# Nanobody variants against a ferritin-like diiron protein

The target is a ferritin-like diiron domain-containing protein from the Bacteroidota/Chlorobiota group, possibly a single domain of it.

Target sequence: MLTSILREETELIKSYEYILKECDYPDVSSFVRHLIESKSRSILKILQKLNELRARGEIGDGVMASYDRP

Starting nanobody, numbered sequentially: QVQLVETGGGLVQAGGSLRLSCAASGNIYSILKMGWFRQAPGKQRELVAAITIIRRTNYADSVKGRFTISRDNTKGSVYLQMNSLKPEDTAVYYCAANTVYLDPDGFAYWGRGTQVTVSS

The predicted pose of the binder on its target:
């Protein structure tokens, strides 16, 4: 499910942010920053795809709302 | 190309509440971070609150516990619930957005601002 992928990508970003906070090596920090930016853009792409599916009637409005809840 | 429009400003008594809204239009699926800034007369513009696409939040110390930022990623909107308002919260409040997740200096898109006035 695309929504479970969103949750997994979100948890990966949180993990990368933790690593970035603890990292003392500039080259590793640069690498982890790149990963964070890449994963955050993947979330945007998945959200866009889910909205396209909703607009086509392939998923219900509740699928989008369940991910966007705090 | 993102445009931001703030609503919800106004005059309120000290101790009161206001909810600010910011609607984004254009390429909303490029927005990774949104936030609220404020500028009081004679002061530098300051960050009030920011929120990322994964709802990681950051607040200025002066508003913690009183203000709550939230966002709707599918609409590209961001909100600021302001409770227990004080006269020192009087400022023009600006909505801001960025297409880079970790840029500490980077809010690339700005709204026109909305006046919030808190009377004693």
């Amino acid at each position: 499910m695309l929504t479970s992928i969103l949750r997994e990508e979100t948890e990966l970003i949180k993990s990368y942010e933790y690593i970035l906070k603890e990292c003392d090596y500039p080259d590793v920090s640069s690498f982890v920053r790149h990963l964070i930016e890449s994963k955050s853009r993947s979330i945007l792409k998945i959200l866009q795809k889910l909205n396209e599916l909703r607009a086509r009637g392939e998923i219900g409005d509740g699928v989008m709302a369940s991910y966007d809840r705090p | 190309q993102v445009q931001l429009v703030e609503t919800g400003g106004g005059l309120v008594q000290a101790g009161g509440s206001l909810r600010l809204s910011c609607a984004a239009s254009g390429n909303i699926y490029s927005i990774l971070k949104m936030g609220w800034f404020r500028q009081a007369p004679g002061k530098q513009r300051e960050l009030v609150a920011a929120i990322t696409i994964i709802r990681r939040t950051n607040y200025a110390d002066s508003v913690k516990g009183r203000f709550t930022i939230s966002r709707d990623n599918t609409k590209g909107s961001v909100y600021l619930q302001m409770n227990s308002l004080k006269p020192e919260d009087t400022a023009v409040y600006y909505c801001a957005a960025n297409t880079v997740y970790l840029d500490p200096d980077g809010f690339a898109y700005w709204g026109r601002g909305t006046q919030v006035t808190v009377s004693s």

All structures and outcomes here come from computational prediction and may differ from real binding.

## CDR2 and CDR3 around target Glu17

Relative to the starting baseline, the swaps I54G and Y101F greatly weaken the predicted association. In the baseline, binder Ile54 rests on target Thr10 and Ile13, while binder Tyr101 lies against target Ile13, Glu17, Ile36 and Ser40 and hydrogen-bonds to Glu17. The variant has no reliable pose. Losing either the nonpolar side chain or the hydroxyl could be responsible.

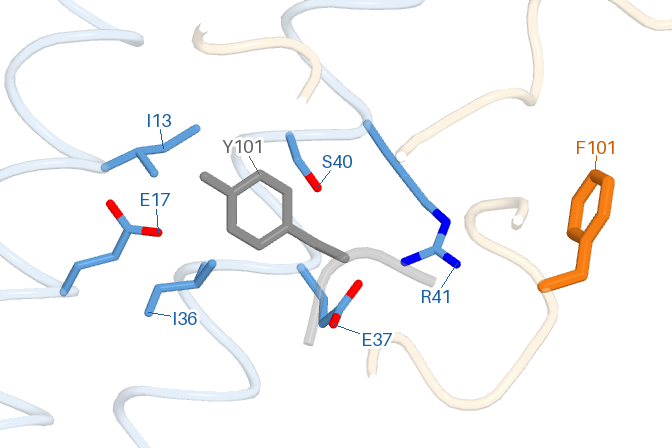
Y101F overlaid on the earlier pose near target Ile13, Glu17 and Ile36, with the old side chain gray, the new one orange and target residues blue. The close-ups each come from a single predicted structure, whose polar contacts are dashed; the description keeps to bonds found in a majority of the models.

The predicted outcome of R55P with Y101W is a loss of engagement. Binder Arg55 forms a salt bridge with target Asp68 and a hydrogen bond to its backbone, neither of which proline can supply. Tryptophan adds bulk at binder position 101. The variant cannot be placed with confidence, so these remain possible causes only.

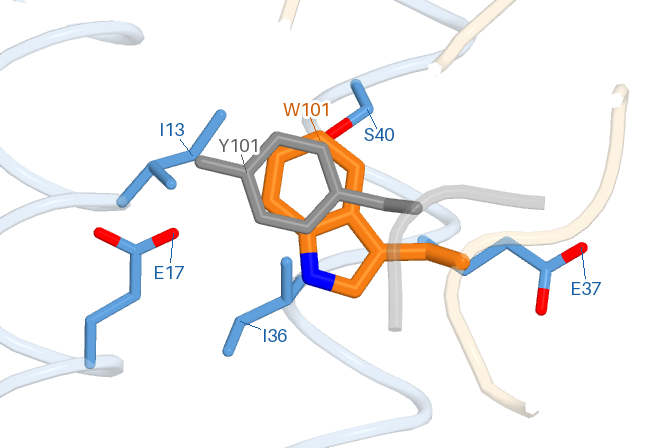
Y101W with target Ile13, Glu17, Ile36, Glu37 and Ser40.

The R56T, D103T form of the binder is expected to grip the target more tightly and becomes the baseline. Binder Arg56 gives up a salt bridge with target Glu17, but the compact Thr56 both hydrogen-bonds to that residue and packs against it. Binder position 103 has no stable contact before or after, although removing its charge might help near target Glu37. Binder Asn73 also gains a backbone hydrogen bond to target Asp68. Neither swap can be credited alone.

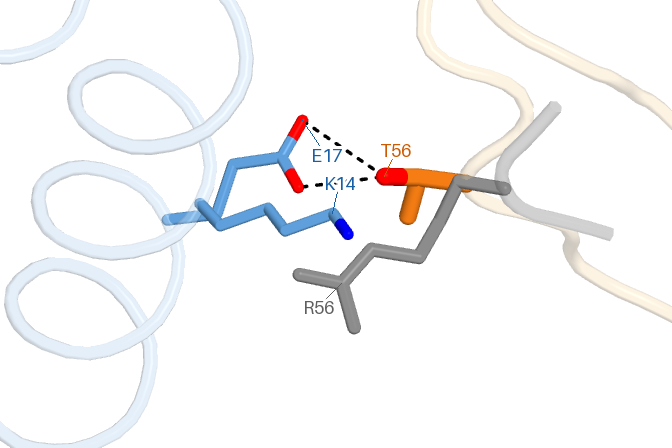
R56T with target Lys14 and Glu17.

The I54G, R55G variant is predicted to bind far less strongly than the baseline. These adjacent CDR2 swaps remove the side chains that meet target Thr10 and Ile13 on one side and Asp68 on the other. No dependable pose emerges, perhaps because the loop loses both holds while becoming more flexible.

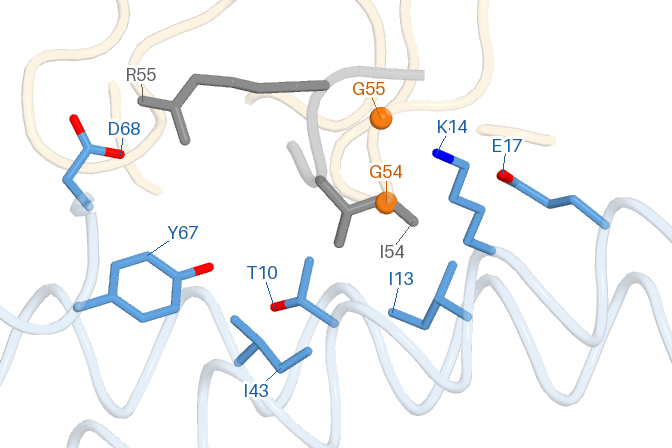
I54G and R55G with target residues including Thr10, Ile13 and Asp68.

## CDR3 along target Arg33 to Arg41

Relative to the baseline, Y101F with L102T sharply weakens the modelled association. Binder Tyr101 here hydrogen-bonds to target Glu17 and leans on Ile36 and Glu37, while binder Leu102 lies against target Arg33 and His34. Phenylalanine lacks the hydroxyl and threonine offers less nonpolar surface, but the uncertain pose leaves the cause unresolved.

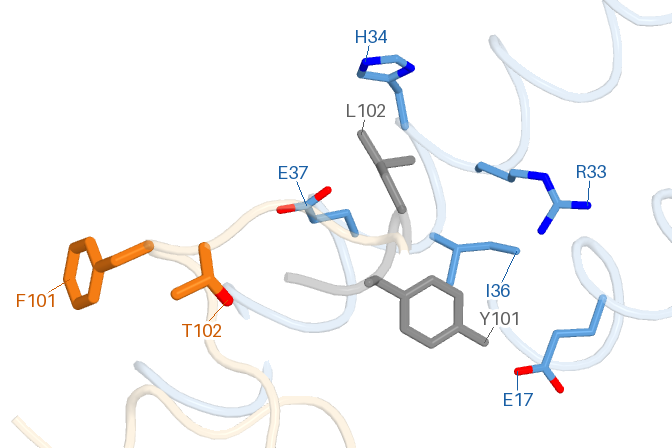
Y101F and L102T overlaid on the earlier pose near target Glu17, Arg33, His34 and Glu37.

For T99D with Y101S, the computed outcome is poorer engagement. Binder Thr99 makes a backbone hydrogen bond to target Arg41, whereas neither Asp99 nor Ser101 keeps a stable contact. Binder Leu102 also leaves target Arg33. New packing by binder Ile53 on target Ile43 and Leu47 apparently does not make up for the looser CDR3.

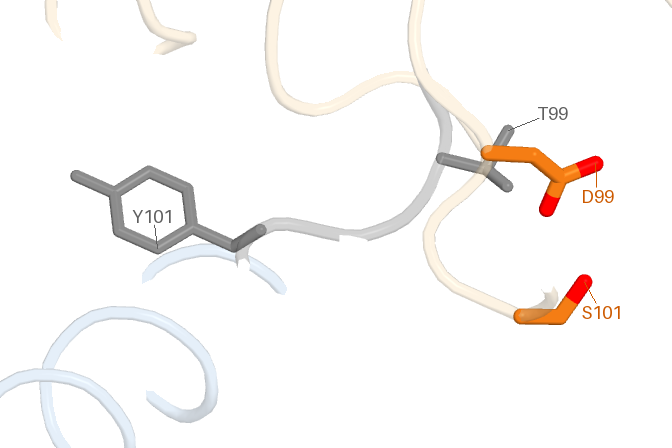
Y101S and T99D, with the old binder overlaid on the new pose and no target residue near enough to draw.

The Y29T, Y101R form is predicted to grip much less tightly. In CDR1, binder Tyr29 spreads over target Leu47, Gln48 and Asn51, a stretch that threonine is probably too short to cover. Arginine at binder position 101 brings a long, charged chain near both acidic and basic target residues. No trustworthy pose is available to separate the effects.

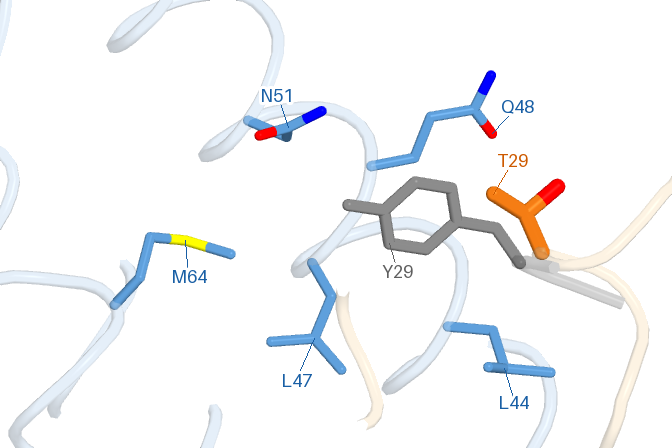
Y29T with target Leu44, Leu47, Gln48, Asn51 and Met64.

The Y101S, A108S variant appears, by prediction, to bind more strongly and is carried forward. Binder Ser101 gives up the tyrosine's hydrogen bond to target Glu17 and only grazes Glu37 and Arg41. Binder position 108 has no lasting contact in either form. However, binder Val100 gains a backbone hydrogen bond to target Arg41, and binder Leu102 shifts from target Arg33 to Ile36. A small residue at 101 may let the loop settle differently. The earlier loss with Y101S may thus reflect its partner T99D, though A108S could also contribute here.

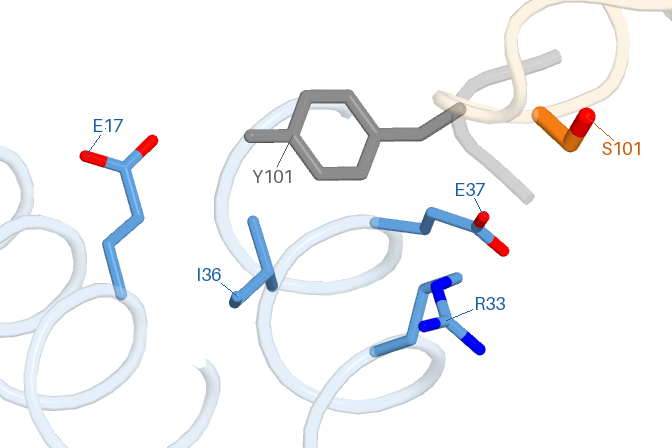
Y101S with target Glu17, Arg33, Ile36 and Glu37.

Relative to this baseline, T56V with S101P greatly weakens the expected association, leaving no well-defined pose. Valine matches the shape of binder Thr56 but cannot make its hydrogen bond to target Glu17. Binder Ser101 has little contact to lose, so proline would more plausibly act by restricting the CDR3 backbone.

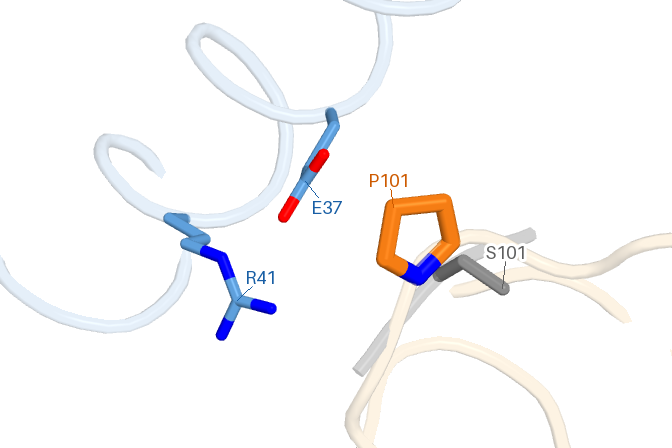
S101P with target Glu37 and Arg41.

## CDR1 and CDR2, from the target helices to the C-terminal tail

The predicted outcome of S30E with I53V is improved engagement, and this variant becomes the baseline. Binder position 30 only brushes target Leu44 before and after, and binder Val53 covers target Ser40, Ile43 and Leu44 just as isoleucine does. These contacts do not explain the gain. Elsewhere, binder Arg55 adds a hydrogen bond to the backbone of target Arg69, and binder Leu32 and Asn73 meet target Glu37 and Leu47, respectively, suggesting a small adjustment in fit.

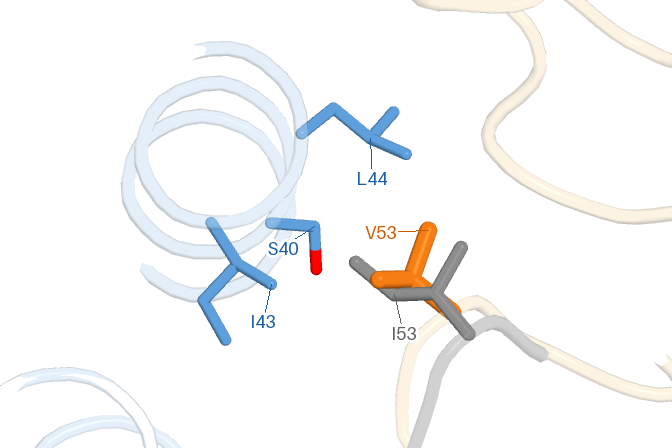
I53V with target Ser40, Ile43 and Leu44.

The I54N, T103Q form grips far less tightly in the prediction. Binder Asn54 still touches target Thr10 and Ile13, but a polar amide probably suits that patch less well than isoleucine. Binder Thr103, which in this baseline rests on target Arg33, becomes a glutamine that merely skims Glu37. Binder Asn73 also loses a hydrogen bond to target Asp68.

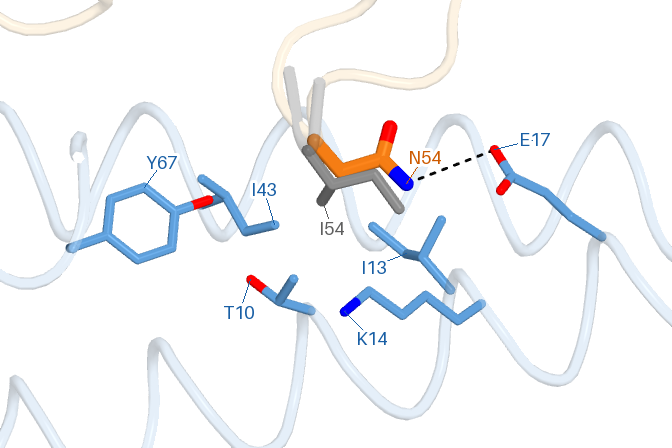
I54N with target residues including Thr10, Ile13 and Ile43.

The E30R, R55Y variant is expected to bind less strongly than the baseline. Binder position 30 remains marginal beside target Leu44. Binder Arg55 pairs with the charge of target Asp68 and hydrogen-bonds to the backbone of Tyr67, Asp68 and Arg69. Tyr55 keeps hydrogen bonds to Asp68 and the Arg69 backbone but forfeits the salt bridge, which may account for part of the loss.

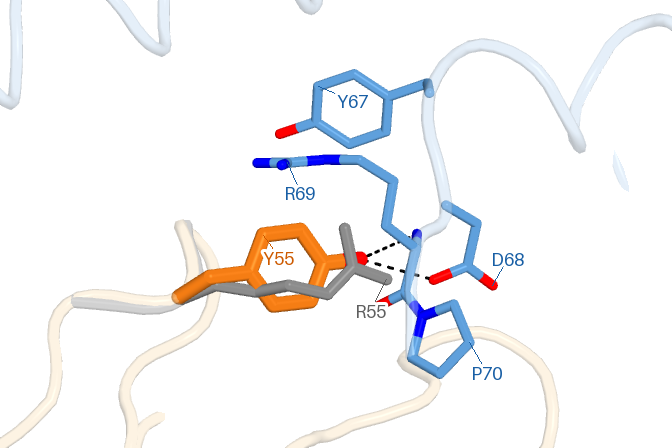
R55Y with target Tyr67, Asp68, Arg69 and Pro70.

Relative to the baseline, Y29D with R55K weakens the computed association. Binder Tyr29 covers target Leu44, Leu47 and Gln48 and hydrogen-bonds to Asn51, whereas the short, charged Asp29 scarcely reaches Leu44 and Gln48. Binder Lys55 preserves the salt bridge to target Asp68 and the bond to the Arg69 backbone, but not those to the Tyr67 and Asp68 backbone. Charge alone may not replace arginine's broad hydrogen-bonding group, although the Tyr29 swap could also explain the result.

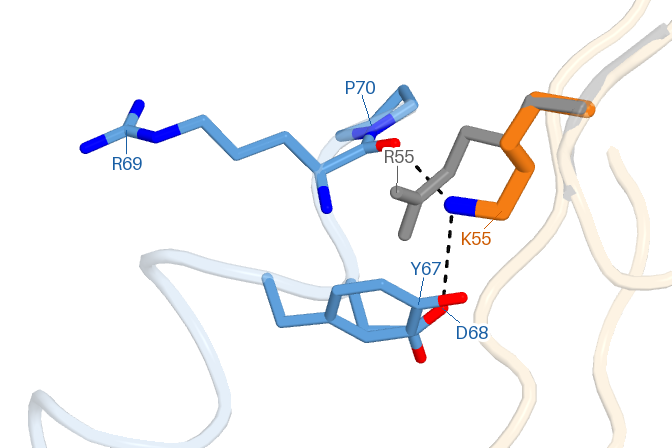
R55K with target Tyr67, Asp68, Arg69 and Pro70.

For I54V with R55G, the modelled outcome is a loss of engagement. Binder Val54 retains target Thr10 and Ile13 and adds Lys14. Binder Gly55 has only a glancing contact with target Pro70, and binder Asn73 loses its hydrogen bonds to target Asp68. Release of the target's tail is the likelier cause. The decline is milder than with I54G and R55G on an earlier baseline, consistent with a benefit from a nonpolar side chain at 54.

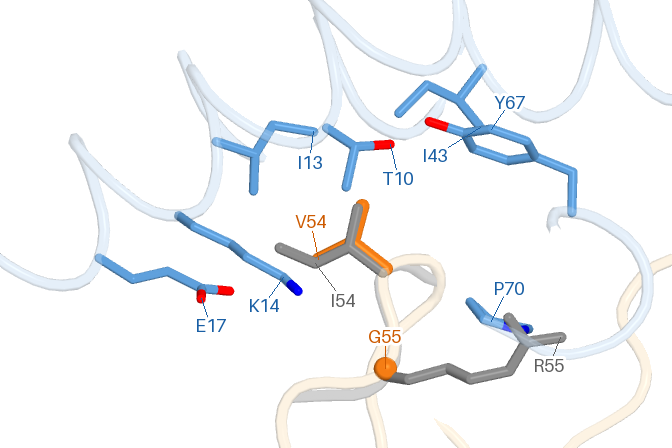
I54V and R55G with target residues including Thr10, Ile13, Lys14 and Pro70.

## CDR1 and CDR3 along target Ile36 to Asn51

The Y29L, S101R form is predicted to grip much less tightly. Binder Leu29 keeps only target Gln48 from the tyrosine's footprint. Binder Arg101, like serine, hardly meets target Glu37 and forms no salt bridge. Beside it, binder Val100 loses its backbone bond to target Arg41, and binder Leu102 leaves target Ile36 and Glu37, so both loops may contribute.

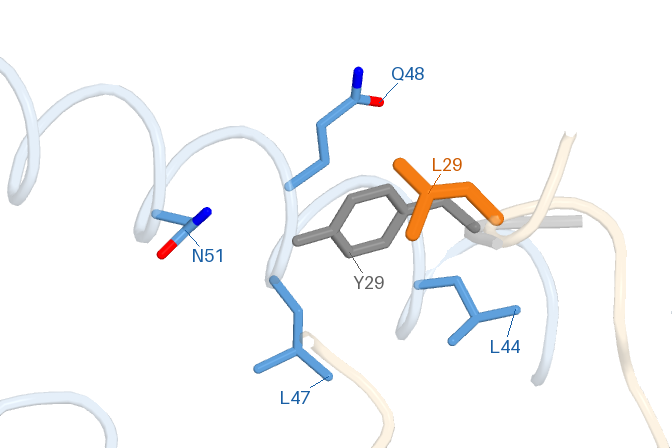
Y29L with target Leu44, Leu47, Gln48 and Asn51.

The Y29R, L102G variant is modelled as binding far less strongly than the baseline, with no convincing pose. Arginine replaces the ring of binder Tyr29 with a flexible, charged chain beside target Leu44 and Leu47. Glycine removes the side chain with which binder Leu102 covers target Ile36 and Glu37. Either change could unseat the binder.

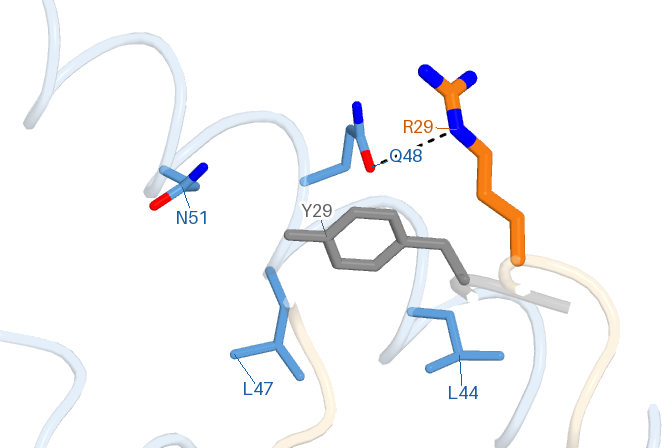
Y29R with target Leu44, Leu47, Gln48 and Asn51.

## What the target wants from a binder

The best design carries S30E, I53V, R56T, Y101S, D103T and A108S. It has a confidently modelled interface and is predicted to engage the target far better than the starting nanobody.

Final sequence: QVQLVETGGGLVQAGGSLRLSCAASGNIYEILKMGWFRQAPGKQRELVAAITVIRTTNYADSVKGRFTISRDNTKGSVYLQMNSLKPEDTAVYYCAANTVSLTPDGFSYWGRGTQVTVSS

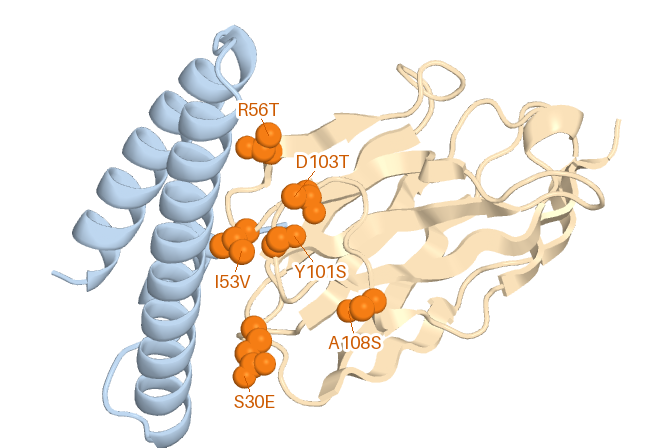
The final complex, with the target pale blue, the binder pale orange and side chains that differ from the start as orange spheres.

Because the swaps come in pairs, preferences at single positions are inferences. On the target's helices, the predictions favor nonpolar cover with well-placed hydrogen bonds. Binder Tyr29 spans target Leu44 to Asn51, binder Leu32 meets target Glu37, Ser40 and Arg41, and binder Val53 rests on target Ser40, Ile43 and Leu44. Binder position 54 appears to need a branched nonpolar residue against target Thr10 and Ile13, and position 56 suits a small hydroxyl-bearing residue facing target Glu17.

At the target's tail, the predictions favor binder Arg55, which engages both the charge of Asp68 and the surrounding backbone, supported by framework Asn73 and Thr74. In CDR3, they favor a small Ser101, Leu102 on target Ile36 and Glu37, Thr103 on target Arg33, and backbone bonds from binder Thr99 and Val100 to target Arg41.

The changes to avoid, on these predictions, are replacing binder Tyr29 or Arg55, shrinking Leu102, and introducing glycine or asparagine at 54, valine at 56, aspartate at 99, glutamine at 103, or phenylalanine, tryptophan, arginine or proline at 101.